Side-chain replacements in a nanobody designed against the Ben and cat operon transcriptional regulator

The target is the Ben and cat operon transcriptional regulator from Blautia, possibly just one domain of it.

Target sequence: MDLKQLQYFVACAQTGSFSDATKVLYSTQPSVSKVIKSLEDTLGMQLFERLPRGIRLTVQGQKVYHYACRITNEIDVLENMASRRLLTVKYKL

Starting nanobody, numbered sequentially along the chain: QVQLVESGGGLVQPGRSLRLSCAASGYTISNKPMAWYRQAPGKQRELVASITSDGNPGYADSVKGRFTISRDNGKNTVYLQMNSLKPEDTAVYYCNVVVTGYWGQGTQVTVSS

The predicted pose of the binder on its target:
Amino acid sequence: MDLKQLQYFVACAQTGSFSDATKVLYSTQPSVSKVIKSLEDTLGMQLFERLPRGIRLTVQGQKVYHYACRITNEIDVLENMASRRLLTVKYKL
Amino acid sequence: QVQLVESGGGLVQPGRSLRLSCAASGYTISNKPMAWYRQAPGKQRELVASITSDGNPGYADSVKGRFTISRDNGKNTVYLQMNSLKPEDTAVYYCNVVVTGYWGQGTQVTVSS
């Protein structure tokens, strides 16, 4: 399980379709679909259910979504701290 | 402490225009992609438009050619220019920092004759 999988999951949950998730991720639908399938396999649970138009979180998906948003928010906080320090502390190999 | 505040909503007749604003405080949006969503009563929230940190926009098919997303990083604000409004555009419009839990409270747009 990695950050890309969680970011893609959050985007799919928020947009309500794999197609619209590509627009906020600047990715392709095959890539989005593969990443979501990989996450579901890793967690051993189905996160989305198919609708006639789009997708919706399952009950398990809703639980994962709450944690995924917390994780992405904390990564965002950490990245903001790093960005504030870019002027004084350089990125290193 | 992150706040996104949407404004500019209202009641307008079909064919008219509105400009929505999303002002961020406690958060700098200049390096972040931003998005507008909308939710009509009894419907799921849907993507309207997105914009990269560099200003590259994307649109839902239902609004393409009518709506324009833009950003002013100096004012820490994102805009949605909505032209040729239709009754089906009636919804609460929300601003979001892409792939985060940071959302605004929403602004109501009502298009009715």

All structures and effects on binding described here come from computation, with no experiment behind them.

The first mutant, G58A in the binder's CDR2, is predicted to bind better. Glycine makes no steady contact, whereas the alanine methyl group packs against target K23, and binder N56 gains a backbone hydrogen bond to target Y26. Alanine probably fills a small gap, and may also steady the backbone. This mutant becomes the parent sequence.

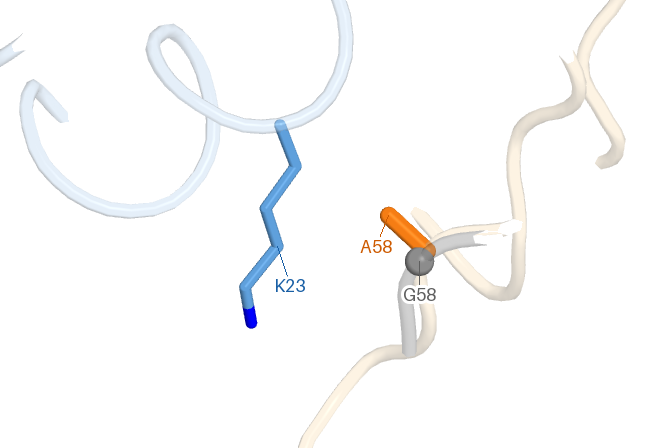
G58A beside target K23, with the old side chain in gray, the new one in orange and target residues in blue. Here and below, any dashes link polar atoms that lie close in one sampled model; a bond that most other predictions lack is treated as absent in the text.

T100F, in CDR3, is predicted to impair binding. Both residues make a backbone hydrogen bond to target Q14 and rest against D76, and phenylalanine also reaches the target's N73. The added contact brings no benefit, perhaps because a larger, nonpolar group suits these polar neighbors poorly. T100 stays.

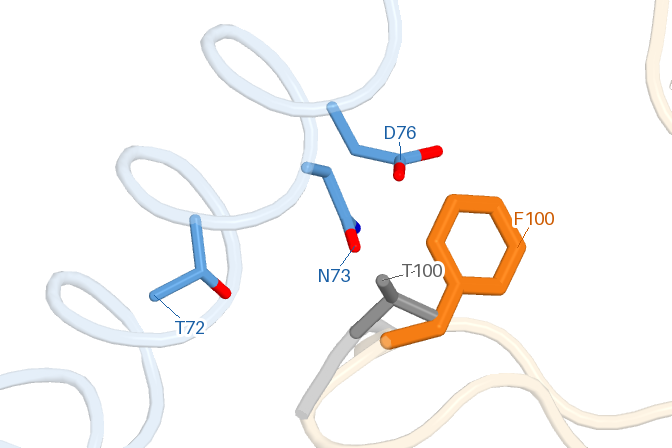
T100F with target T72, N73 and D76.

With V99S, also in CDR3, the modelled interface improves. Valine packs against target Q7, V10 and A11. Serine gives up V10 and A11 but adds a hydrogen bond to the backbone of Q7, while keeping its packing there and its own backbone bond to target T72. Binder Y102 also gains a hydrogen bond to the backbone of target N73 and contact with V77. A small polar group seems to serve better here than hydrophobic bulk. S99 joins A58 in the parent sequence.

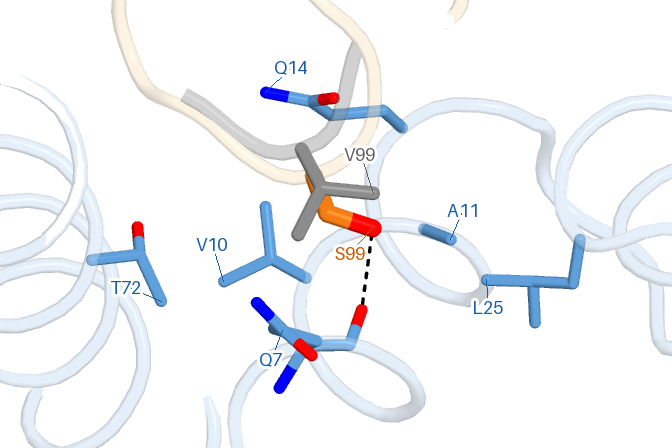
V99S with target Q7, V10, A11, Q14, L25 and T72.

The CDR2 mutant S50L is predicted to bind far more weakly. Serine hydrogen-bonds to the backbone of target K23 and to Y26, and lies against V24. Leucine touches the same residues but makes none of those bonds, having no polar side-chain atoms. Binder Y59 also loses its backbone bond to target K23, and binder Y102 its contact with target V77. Packing is apparently a poor substitute for serine's compact, hydrogen-bonded fit, so S50 is kept.

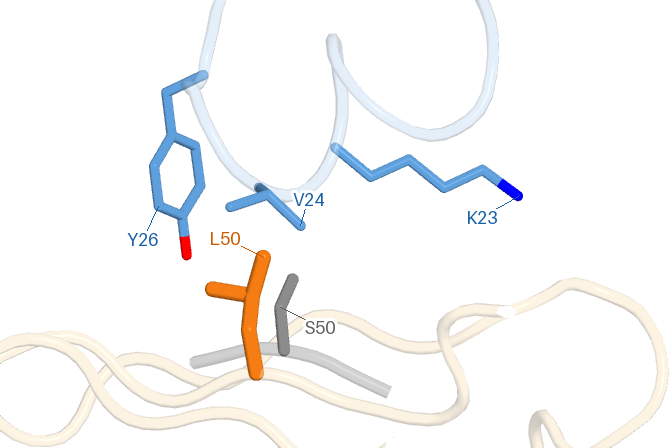
S50L with target K23, V24 and Y26.

T100I is predicted to bind worse than the parent sequence. Isoleucine preserves the backbone bond to target Q14 and the packing on D76, but binder Y102 loses its hydrogen bond to target N73 and its contact with V77. Isoleucine, like phenylalanine, is larger than threonine and lacks a hydroxyl, which suggests that this position prefers something small and polar. Threonine remains.

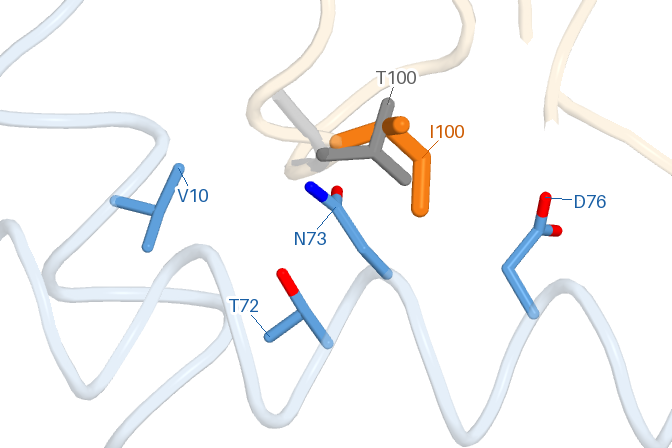
T100I with target V10, T72, N73 and D76.

Y102L, in CDR3, leaves predicted binding about the same. Tyrosine hydrogen-bonds to the backbone of target N73 and packs against N73 and V77. Leucine no longer reaches V77, but still touches N73 and bonds to it through its own backbone. The tyrosine side chain therefore seems dispensable, though with nothing gained the parent sequence keeps it.

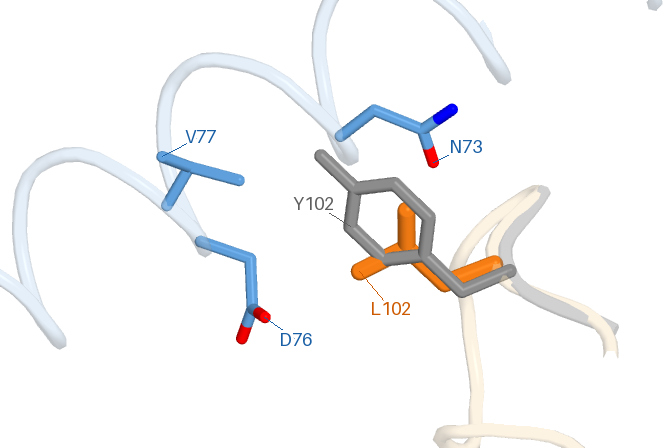
Y102L with target N73, D76 and V77.

The modelled interface deteriorates with V98T in CDR3. Both side chains pack against target V24, so the contacts alone do not explain the loss. Threonine has nearly the shape of valine, with a hydroxyl in place of one methyl group, and setting that hydroxyl against a hydrophobic partner probably costs it favorable interactions with water. V98 is retained.

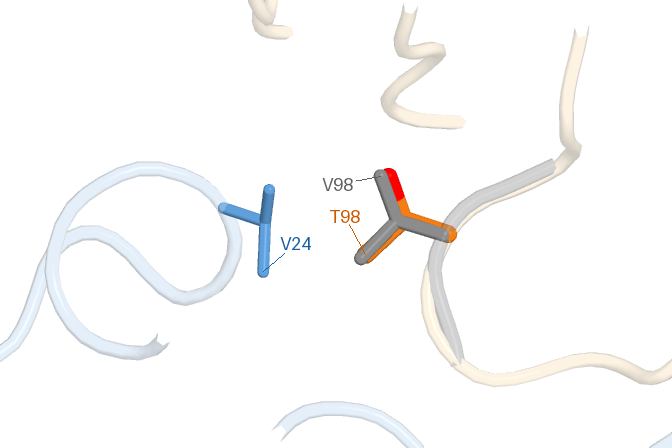
V98T against target V24.

For N56Q, in CDR2, predicted binding is essentially unchanged. The binder's backbone bonds to target Y26 with either residue, and the longer glutamine also packs against that tyrosine. The extra touch appears to add little, and the replacement is not carried forward.

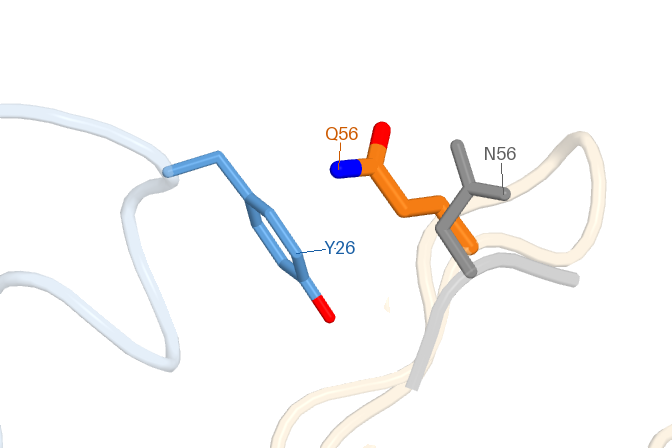
N56Q beside target Y26.

P57M, at the next position, also makes little difference to predicted binding. Proline and methionine both merely graze target Y26. Binder A58 gains a backbone hydrogen bond to Y26, without evident benefit. The parent sequence keeps its proline.

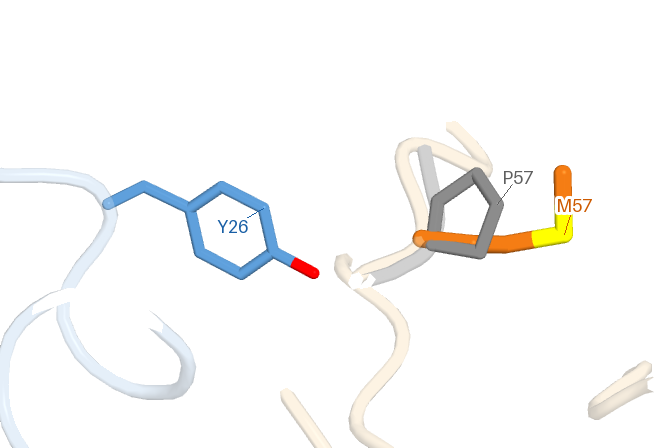
P57M near target Y26.

P33T, in CDR1, is predicted to bind more tightly. Proline has no lasting contact with the target, whereas threonine packs against its Y26. Binder S50 now packs against that tyrosine too, and binder A58 forms a backbone bond to it. Since that bond also appears with P57M and does not help there, closer packing around Y26 is the likelier source of the gain. The parent sequence now carries T33, A58 and S99.

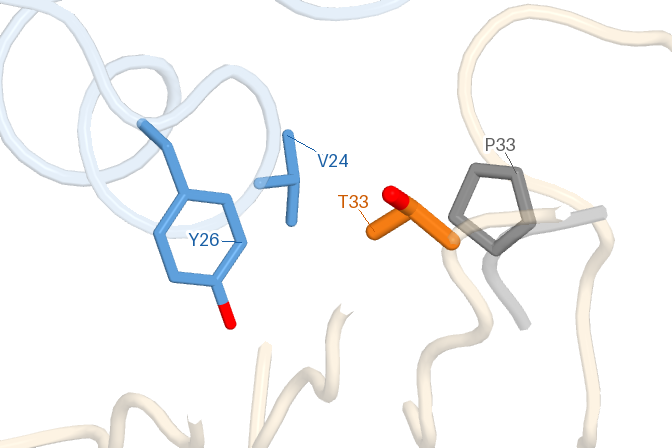
P33T with target V24 and Y26.

Y27R, in CDR1, has little effect on predicted binding. Tyrosine hydrogen-bonds to target D76 and packs against D76 and N80, and arginine exchanges all of this for a salt bridge with D76. The new charge pairing may simply offset what is lost. Y27 stays.

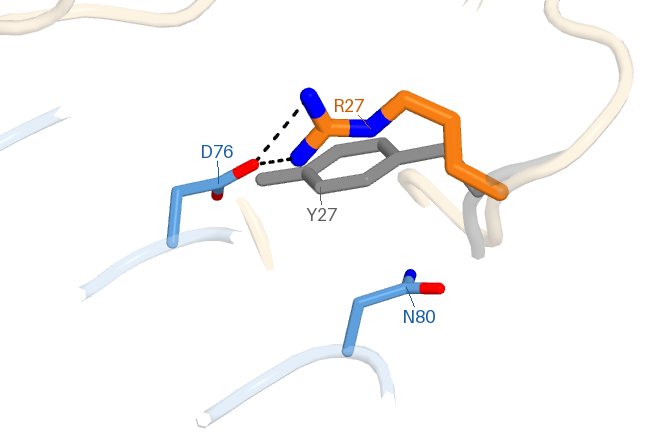
Y27R with target D76 and N80.

S50L, now made in the parent sequence containing T33, is predicted to bind far worse. Serine here hydrogen-bonds to the target's K23 backbone and Y26 and packs against V24 and Y26. The mutant cannot be placed reliably on the target, so its contacts are unknown, although the result agrees with the earlier leucine mutant. Serine is kept.

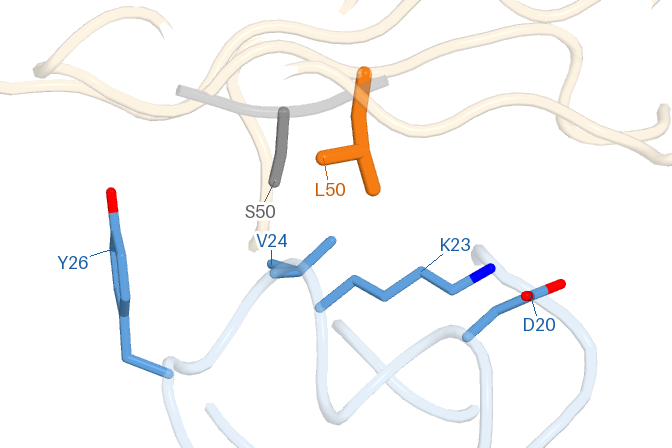
S50L with target D20, K23, V24 and Y26.

With Y59F, in CDR2, the modelled interface is about as good as before. This binder position bonds to target K23 through its backbone, which phenylalanine does equally well. The tyrosine hydroxyl appears to contribute little, and the parent sequence is unchanged.

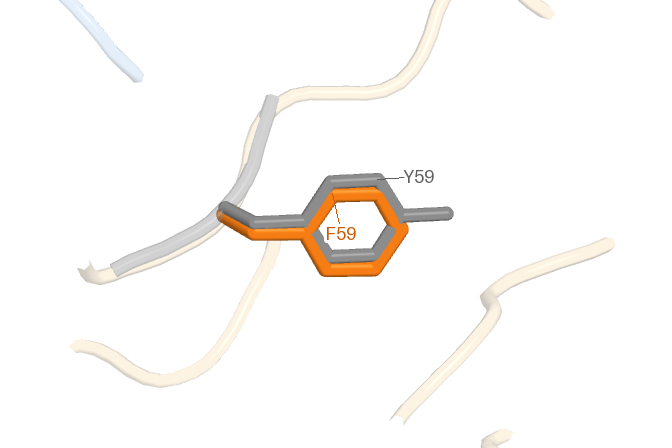
Y59F, with no target residue near enough to be drawn.

S50R is predicted to impair binding severely. Arginine keeps the hydrogen bond to the target's K23 backbone and packs against K23 and V24, but loses all of serine's contacts with Y26. Binder T33, T52 and N56 lose their contacts with that tyrosine as well. The long, charged side chain probably disrupts the arrangement around Y26, and it is not adopted.

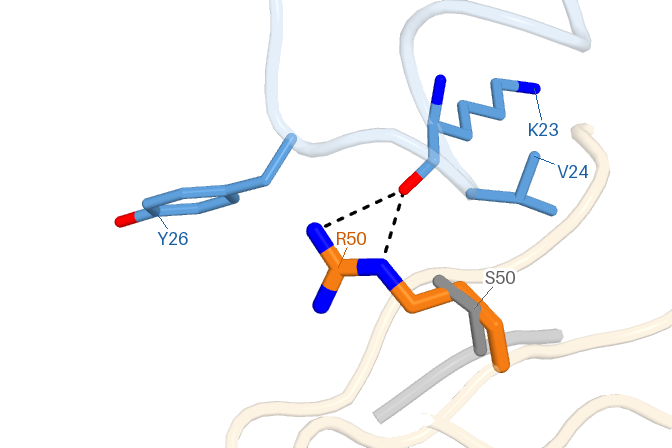
S50R with target K23, V24 and Y26.

S50G is predicted to bind more weakly. Glycine makes none of serine's hydrogen bonds and only brushes target V24 and Y26. Binder T33 also stops packing against Y26, and binder A58 loses its backbone bond to it. Smallness alone is evidently not enough: the serine side chain seems to help hold its neighbors in place, and it stays.

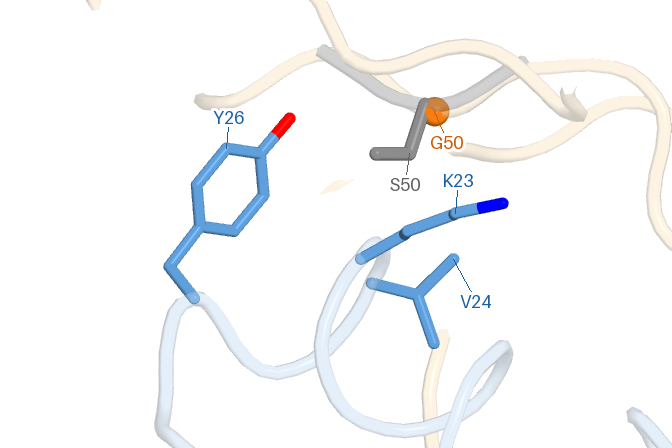
S50G with target K23, V24 and Y26.

The modelled interface deteriorates with S50W. Tryptophan still hydrogen-bonds to the target's K23 backbone and Y26, and packs against K23, V24 and Y26. Around it, however, binder T33 and N56 lose contact with target Y26, and binder L47 with target K23. The ring may crowd out these neighbors while its own bonds limit the damage, which could explain why it fares less badly than the smaller leucine or arginine. S50 remains.

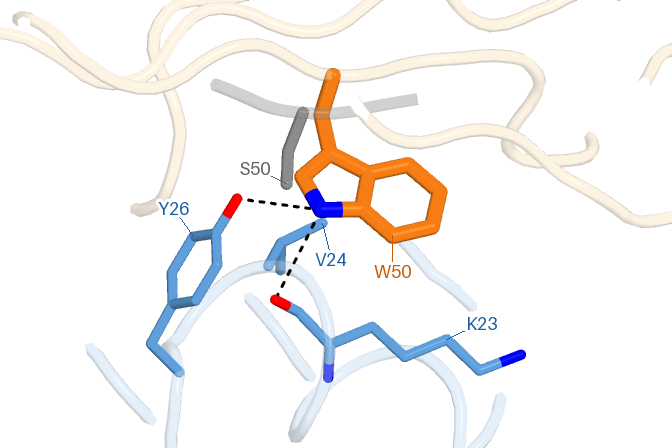
S50W with target K23, V24 and Y26.

Y27Q is predicted to bind about as well as the parent sequence. Glutamine keeps tyrosine's packing against target N80 but loses both the hydrogen bond and the packing with D76. Together with the arginine result, this suggests that binder position 27 need not engage D76 at all. The replacement is not taken up.

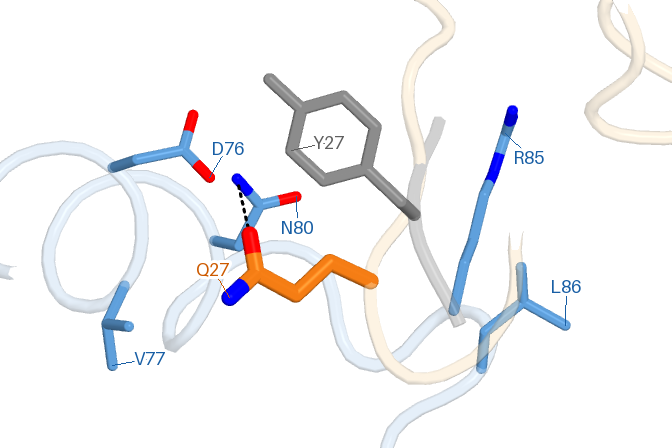
Y27Q with target D76, V77, N80, R85 and L86.

A58W is predicted to bind worse. Alanine packs against target K23 and Y26 and makes a backbone bond to Y26, while tryptophan retains only the K23 contact. In the binder's framework, R45 gains a hydrogen bond to the backbone of target Q14, but L47 loses contact with target D20 and K23. Binder Y59 also loses its backbone bond to K23. The site seems to have room for a methyl group but not a large ring, so A58 is kept.

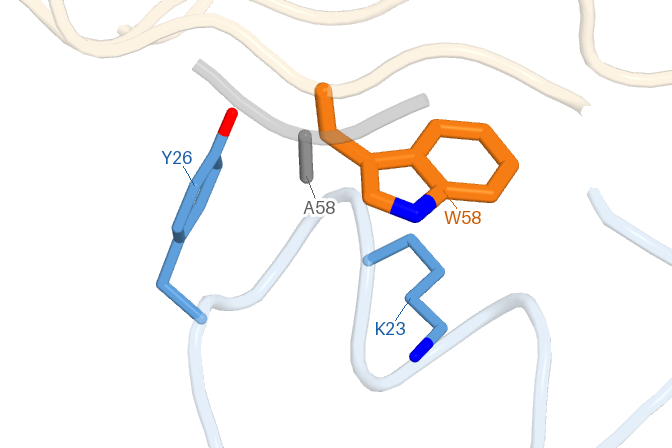
A58W with target K23 and Y26.

The best design overall carries P33T/G58A/V99S. It is predicted to bind far better than the starting nanobody, and its interface is modelled with confidence.

Final sequence: QVQLVESGGGLVQPGRSLRLSCAASGYTISNKTMAWYRQAPGKQRELVASITSDGNPAYADSVKGRFTISRDNGKNTVYLQMNSLKPEDTAVYYCNVVSTGYWGQGTQVTVSS

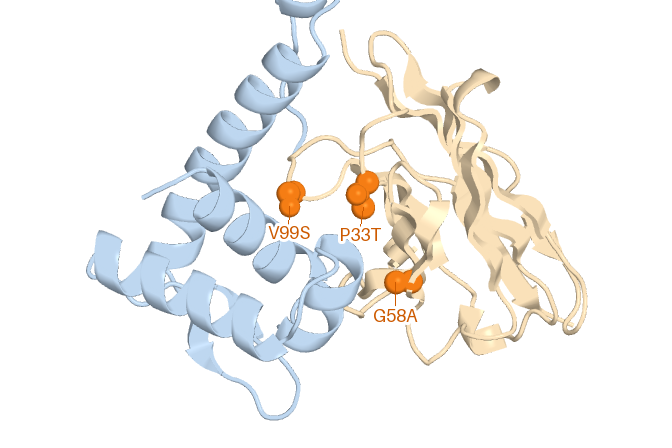
The final complex, with the target in pale blue, the binder in pale orange and the side chains that differ from the start as orange spheres.

The predictions favor a binder that fits closely around target K23, V24 and Y26 using modest side chains. Binder position 50 is the most sensitive of those tested and wants serine, which is both compact and able to hydrogen-bond. Threonine at binder position 33 and alanine at 58 add packing around target Y26, and the hydrophobic valine at 98 suits target V24. In CDR3, small polar residues are favored: serine at 99 to bond with the backbone of target Q7, and threonine at 100 beside target D76.

Other contacts surround these in the model, though they were not tested by replacement. Binder K32 forms salt bridges with target D76 and E79, and binder D61 with target K23. Framework Y37 and W103 pack against target Q14, and framework L47 against target D20, K23 and V24. Binder positions 27, 56, 57, 59 and 102 tolerate the replacements tried but gain nothing from them.

The predictions argue against enlarging or removing the side chain at binder position 50, a bulky ring at 58, a hydroxyl at 98 and larger hydrophobic groups at 100. Throughout, they favor side chains that fit their own site while leaving their neighbors' contacts intact.